The starting design is a 76-residue minibinder that lays two helices against archease from Methanomicrobiaceae, mainly over an acidic helical surface with a hydrophobic patch. All structures and binding effects described here are model predictions, not experimental findings.

Target sequence: MPFSEQEHTADVLMHVCGATEKALFEESARALFSIMFPSSGEGNVSIRFSLTENDKNHMLHEFLSEILFYAEVECVALCRAEVIFTSSGLTAELFGEPFNREKHAGGTEVKGVSLSGMEITRTDEGWCTLVLFDV

Starting binder sequence: VFSAEMREIIDAAYDFFRSLRRYLRRLIREVREELENGGNGGMSPETLEWILRFLKPLAYFVRFLEREFRRLRQQQ

The two are predicted to dock like this:
């Protein structure tokens, strides 16, 4: 056959909601962890960081982008995030365990988080947004 | 308020550091995977560990620059 369709990964679009904006950020991180580390659990890994950003949509985008950066650079499988909003942004703590190829092999590489279509709104379900993960 | 020429420079700098950060992320992963394979790709485990020790601080610095230029870009 002169050509054939190659296996490829489609981007993942998620609709995420939380009862509060804090819960929305934490659930957005959980959605990301479910893509990257479907079998992750709590261990001895704890990573803290802070962000300066006033716009909540850009803040969520940067928050998820920092998670990607830390997961890859520190080689960790994350399972939970805690967020505290500050006057100028947020402080976050990420929890998980060292990445183990055999345990975490089922995950998908996330190349980035798109800002496109990210608009945090108040709905009957609480605070919601779409999040597009580039895989 | 930046001039048009300065805005072009800021945009180019942001794009450059974003691309470099993404490249460094992949490079760190590849070096780590080679180390897990015992360095069979032609580099010793000791050399691979030294490379990782260099690359991680570089990735953090490039990420810092990416974020600073992103802020400058957004102030326009």
């Amino acid at each position: 056959m002169p050509f054939s369709e190659q296996e490829h990964t489609a981007d993942v679009l998620m609709h995420v909601c939380g009862a509060t904006e804090k819960a929305l950020f934490e659930e957005s991180a959980r959605a990301l962890f479910s893509i990257m580390f479907p079998s992750s659990g709590e261990g001895n890994v704890s990573i803290r960081f802070s962000l300066t950003e006033n716009d909540k949509n850009h803040m969520l985008h940067e928050f998820l982008s920092e998670i990607l950066f830390y997961a890859e650079v520190e080689c960790v499988a994350l399972c939970r995030a805690e967020v505290i909003f500050t006057s100028s942004g947020l402080t976050a703590e990420l929890f998980g365990e060292p990445f183990n190829r055999e345990k975490h092999a089922g995950g998908t590489e996330v190349k980035g988080v798109s800002l496109s279509g990210m608009e945090i709104t108040r709905t009957d379900e609480g605070w919601c947004t779409l999040v597009l993960f580039d895989v | 308020v930046f001039s048009a020429e300065m805005r072009e420079i800021i945009d180019a700098a942001y794009d450059f550091f974003r691309s470099l950060r993404r490249y460094l992320r992949r490079l760190i992963r590849e070096v780590r995977e080679e180390l897990e394979n015992g360095g069979n790709g032609g580099m010793s485990p000791e050399t691979l560990e030294w490379i990782l020790r260099f690359l991680k601080p570089l990735a953090y610095f490039v990420r810092f620059l990416e974020r600073e230029f992103r802020r400058l870009r957004q102030q326009q």

The binder's R21, A59, Y60 and R63 surround target F69, while its K56 and Y60 cover target V73. Around this centre, binder R29, K56, R63, R67 and R70 form salt bridges with target glutamates. Each candidate is compared with the template, the best design so far, which initially is this one.

The first candidate, K56E+R71N, is predicted to be detrimental. No reliable pose emerges, so its contacts are unknown. Binder K56 had paired with target E74 and rested on V73, whereas binder R71 only grazed target T52. Repulsion from E74 is a plausible cause, although the two mutations are not separated.

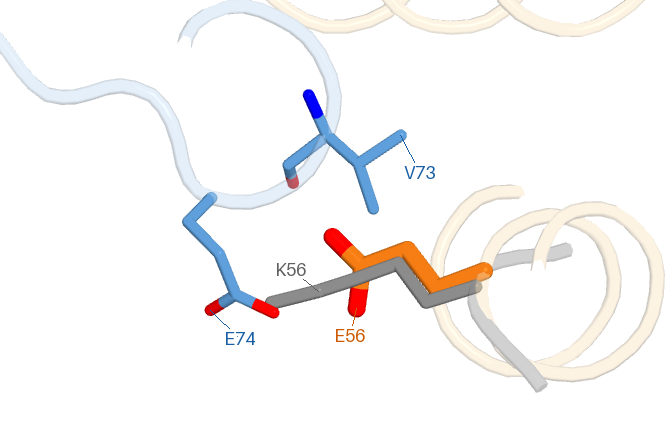
K56E near target V73 and E74, with the old side chain gray, the new one orange and target residues blue. These views use one predicted model apiece and draw its polar contacts as dashes; the text follows the consensus of the predictions, so the two can differ.

With R22M+R29K, computed affinity roughly matches the template. Binder R22 had scarcely reached target K111, and methionine makes no steady contact. The lysine loses the salt bridges of R29 to target E72 and E109, and the contacts do not explain why this costs so little.

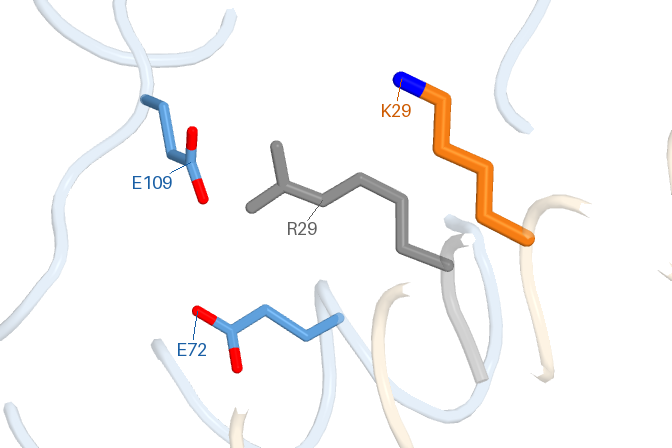
R29K beside target E72 and E109.

For Q74Y+Q75N, predicted affinity is higher, and this candidate becomes the template. Near the end of the second helix, glutamine 74 only brushed target E53 and H58, whereas tyrosine packs against H58 and L115. Neither residue at binder position 75 makes steady contact, so the aromatic ring is the likelier contributor.

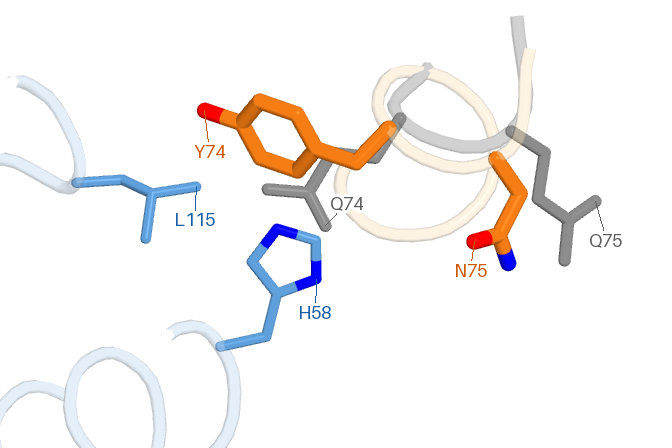
Q74Y+Q75N near target H58 and L115, with the old binder laid onto the new pose.

R67E gives a much tighter modelled hold and is carried forward. The arginine had formed a salt bridge with target E66, while the glutamate merely grazes T52. The pose shifts, however: binder R21 now pairs with target E66, and binder R25 packs on target L68 and F69. The gain probably comes from this reseating, since the glutamate itself does little.

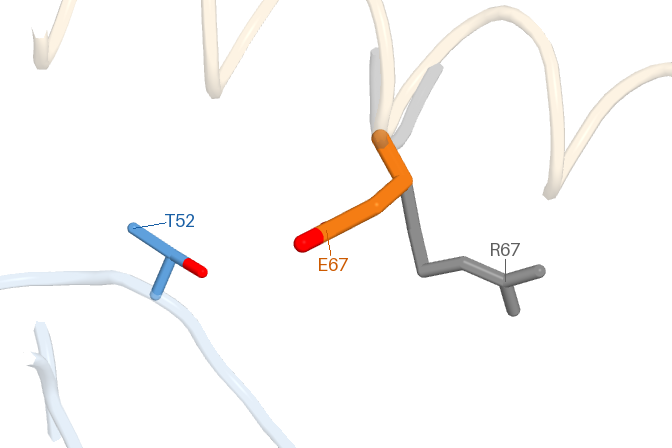
R67E near target T52, with the old binder laid onto the new pose.

Here R70F sharply lowers predicted binding, and the template stands. Phenylalanine packs against target H58, H61, E62 and L115, but gives up the arginine's salt bridge to E62. Binder E67 now lies near the like-charged target E66, and binder R21 loses its bridge to that residue. In this background, the electrostatic cost may outweigh the added packing.

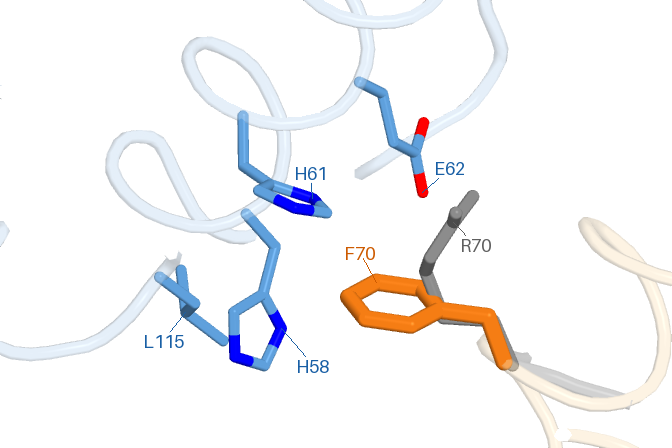
R70F among target H58, H61, E62 and L115, with the old binder laid onto the new pose.

R25V+P45A+K56M+R70F is expected to bind about as well as the template, which is retained. In a shifted pose, V25 packs on target F69, E72 and V73 but lacks the arginine's backbone hydrogen bonds to V110 and K111. M56 keeps target V73 and loses E74, F70 meets target H61 and L115, and position 45 makes no steady contact. The other mutations together appear to offset the cost of R70F.

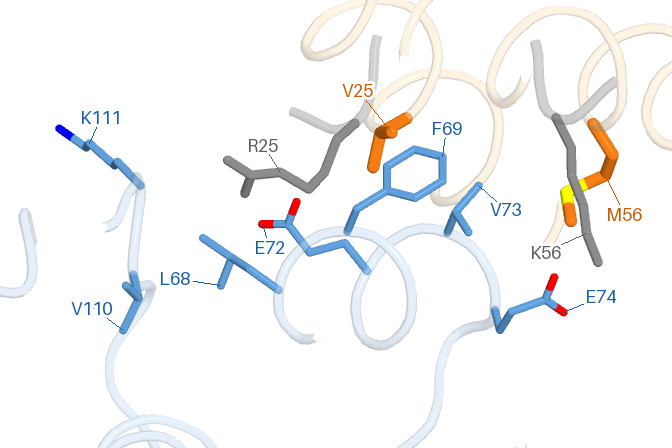
R25V and K56M near target L68, F69, E72, V73, E74, V110 and K111.

R22L is judged detrimental to predicted binding and is discarded. In the current template, binder R22 bonds to the backbone of target K111 and pairs with D134. Leucine can do neither and makes no steady contact. Position 22 thus seems to matter once the pose lets it engage these partners.

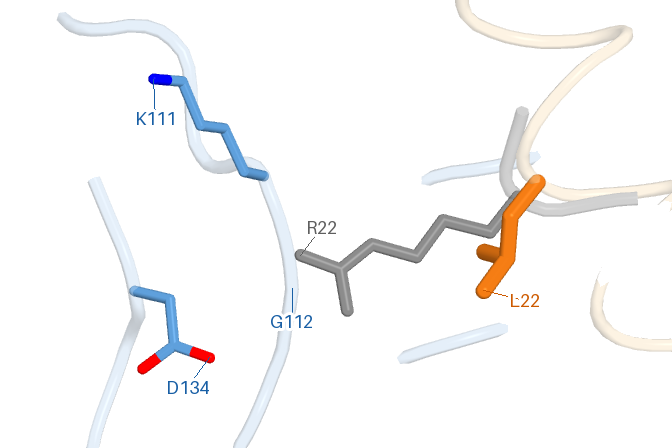
R22L beside target K111, G112 and D134.

With R25V+V31T+E67R+R71F, computed affinity increases, and all four mutations enter the template. The pose shifts again, with V25 against target F69 and E72. The restored R67 pairs with target E62 and E66 and bonds to the backbone of S50. F71, like the arginine before it, only grazes target T52, and position 31 has no steady contact. No mutation can be credited alone, but the earlier benefit of E67 evidently need not carry over to another background.

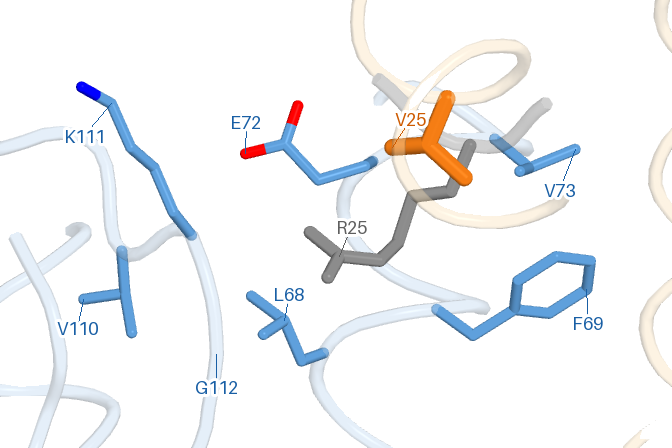
R25V near target L68, F69, E72, V73, V110, K111 and G112.

For R22Q+R32M, predicted affinity is far lower, so neither is kept. Glutamine loses the salt bridge from binder position 22 to target D134. Methionine still packs on target C75, but cannot reproduce the salt bridge and backbone hydrogen bond of R32 to target E72. Losing two polar anchors on the first helix probably explains the drop.

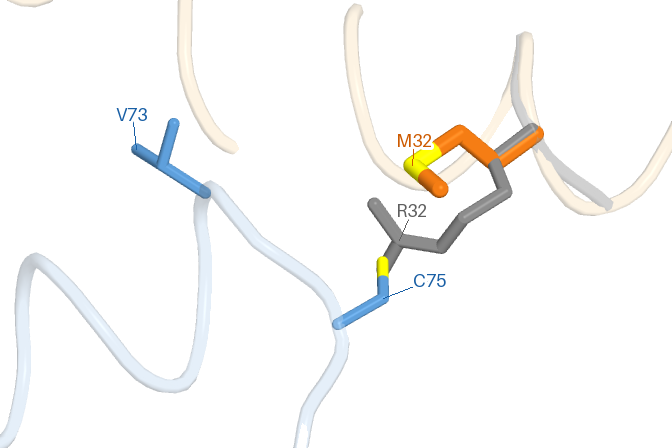
R32M near target V73 and C75, with the old binder laid onto the new pose.

R29N+R63A leaves the modelled hold much looser and is set aside. Binder R29 had bridged to target E72 and E109, whereas asparagine just brushes E72 and C75. Alanine keeps the contact of R63 with target F69 but not its bridges to E62 and E66. The pose shifts, and new salt bridges elsewhere apparently fail to compensate.

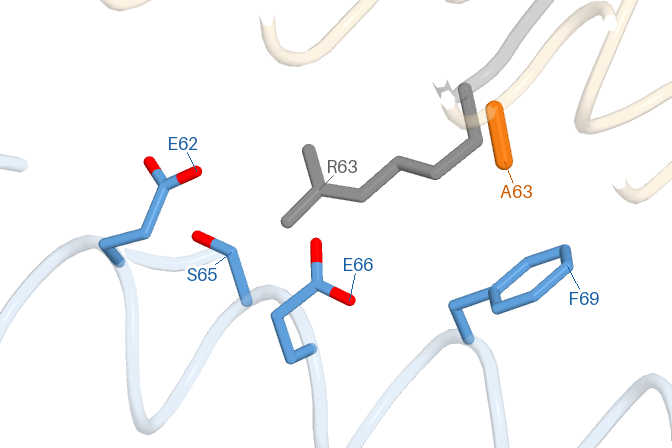
R63A beside target E62, S65, E66 and F69.

Here R21V+R70F raises predicted binding and becomes the template. V21 preserves the packing on target F69. F70 trades the arginine's polar bonds for packing across target E53, H58, H61, E62 and L115. Binder position 67 is now arginine, so the repulsion that accompanied R70F in both earlier candidates is absent. This may let the ring pay off, although V21 could also contribute.

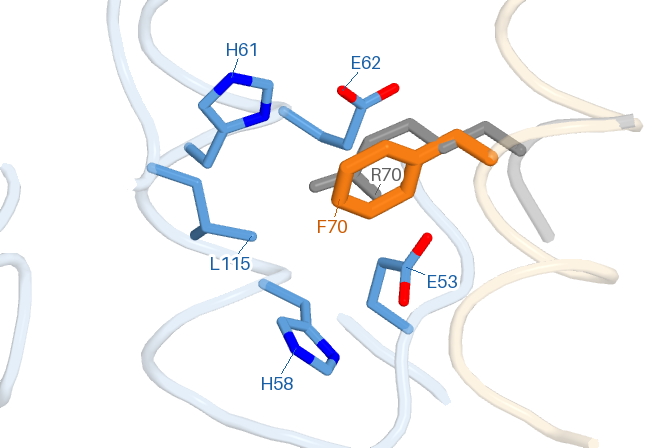
R70F among target E53, H58, H61, E62 and L115.

Y60F+F70Q is expected to be a worse binder than the template. F60 still packs on target F69, Y70 and V73, but has no hydroxyl to bond with E74. Glutamine at binder position 70 only skims target H61 and E62, giving up the ring's broad contact. Either loss could be responsible.

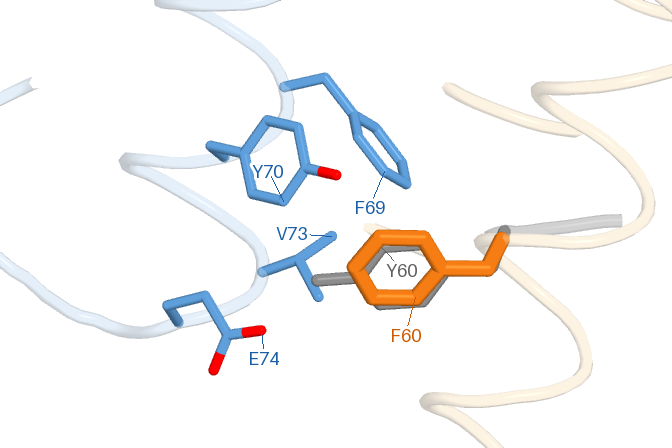
Y60F near target F69, Y70, V73 and E74.

The prediction for E36R+R67I is detrimental, and the template is unchanged. Binder E36 had only lightly touched target R101, while arginine packs against it and brings like charges together. Isoleucine scarcely reaches target E62 and E66, losing the bridge of R67 to E66 and its bond to the S50 backbone. Both mutations plausibly worsen the charge match.

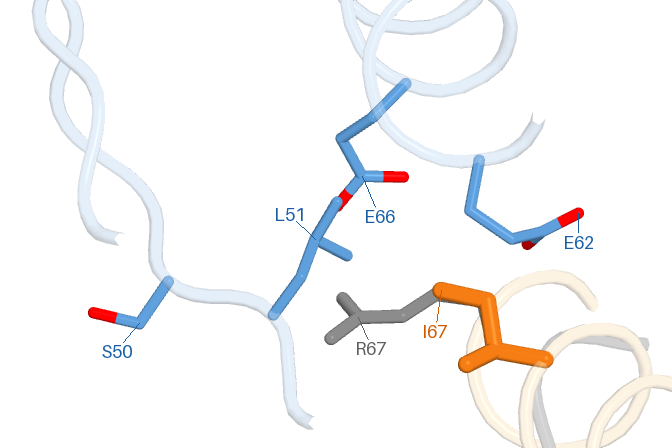
R67I near target S50, L51, E62 and E66.

With F71R+N75S, computed affinity is about level with the template, which remains in place. Arginine keeps the packing of F71 on target T52 but not on E53, and serine drops the hydrogen bond of N75 to target N54. These peripheral contacts appear dispensable.

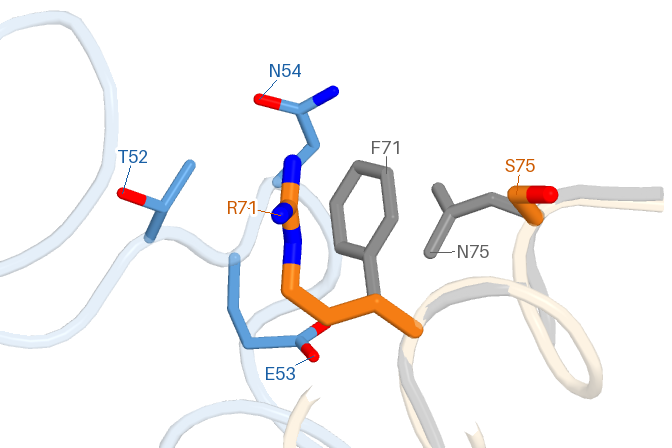
F71R+N75S beside target T52, E53 and N54.

For R22G+E36K+R67H+F70I, predicted affinity is far below the template. Glycine loses the links to target K111 and D134, and lysine puts a positive charge against target R101. Histidine offers target E66 a hydrogen bond in place of a salt bridge, while isoleucine only grazes E62 where the ring had packed broadly. The loss cannot be apportioned among the four.

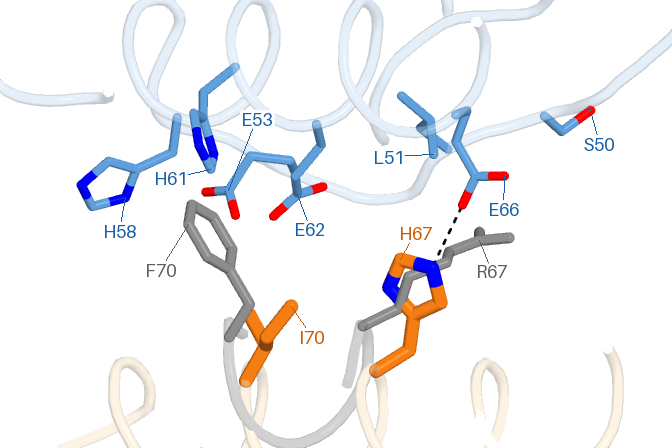
F70I and R67H near target S50, L51, E53, H58, H61, E62 and E66.

N37D+N75E makes the modelled hold neither clearly tighter nor looser, and is not adopted. Aspartate turns a hydrogen bond with target R101 into a salt bridge. Glutamate exchanges the bond to target N54 for contact with H58, but approaches the like-charged E53. The effects may cancel, or each may be small.

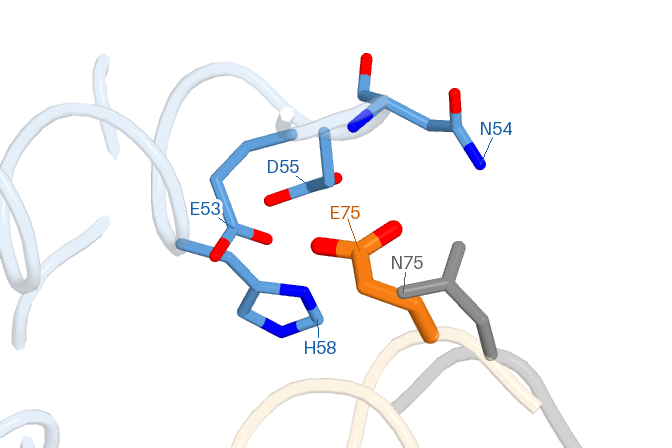
N75E beside target E53, N54, D55 and H58.

Here R32H+A59G+R63K+F70I lowers predicted binding. Histidine keeps target C75 but loses the backbone bonds to E72 and V73, and glycine has little contact with target F69. Lysine retains target E66 and F69 without E62 or S65, and isoleucine packs only on E62. Every mutation thins the interface, so the loss may be shared.

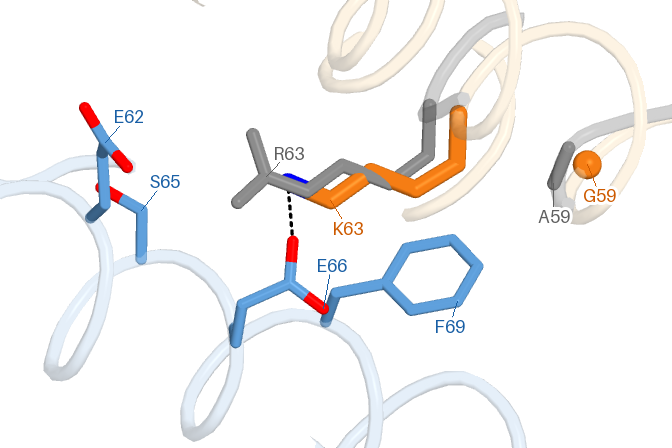
R63K and A59G near target E62, S65, E66 and F69.

A59L is expected to bind far worse than the template. Alanine packed on target F69, and leucine reaches both F69 and V73. However, binder V21 loses F69, and binder R22 and R26 lose their bridges to target D134 and E109. The larger side chain probably crowds the centre and loosens the first helix.

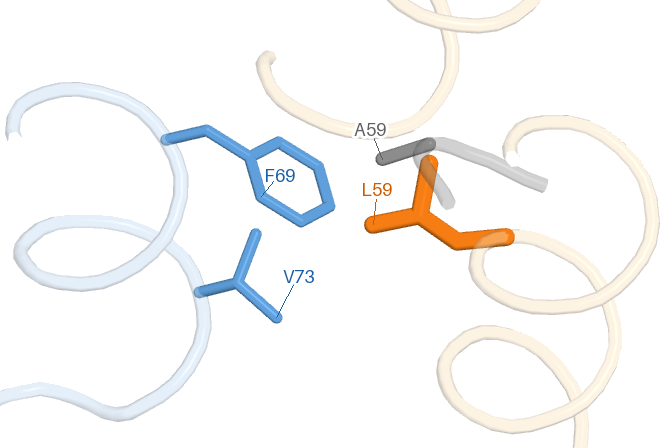
A59L beside target F69 and V73.

The best design overall is therefore the template established by R21V+R70F. It carries R21V+R25V+V31T+R70F+R71F+Q74Y+Q75N relative to the start, and is predicted to bind far better, with a confidently modelled interface.

Final binder sequence: VFSAEMREIIDAAYDFFRSLVRYLVRLIRETREELENGGNGGMSPETLEWILRFLKPLAYFVRFLEREFFFLRYNQ

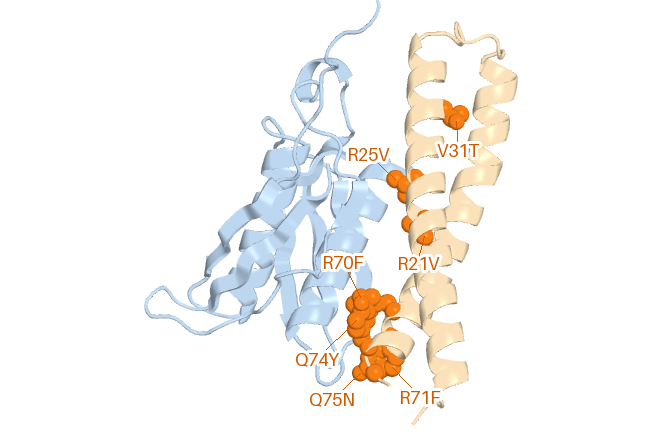
The whole final complex, with the target pale blue, the binder pale orange and side chains that differ from the start as orange spheres.

The predictions favor a compact hydrophobic centre over target F69 and V73, supplied by binder V21, V25, I28, A59 and Y60, with alanine rather than leucine at 59. They also favor aromatic rings at binder positions 70 and 74 against target H58 and L115, although F70 appears in an improved design only alongside V21 and R67.

Around these patches, the preferred side chains are long and positive: binder R22 for target D134 and the K111 backbone, R29 and R32 around target E72, K56 for target E74, and R63 and R67 for target E62 and E66. Most of this evidence comes from combined mutations, and the preference at 67 depends on the pose. Binder positions 71 and 75 appear tolerant. The predictions argue against added bulk at the centre, positive charge facing target R101, acidic residues close to the target's glutamates, and stripping several engaged arginines at once.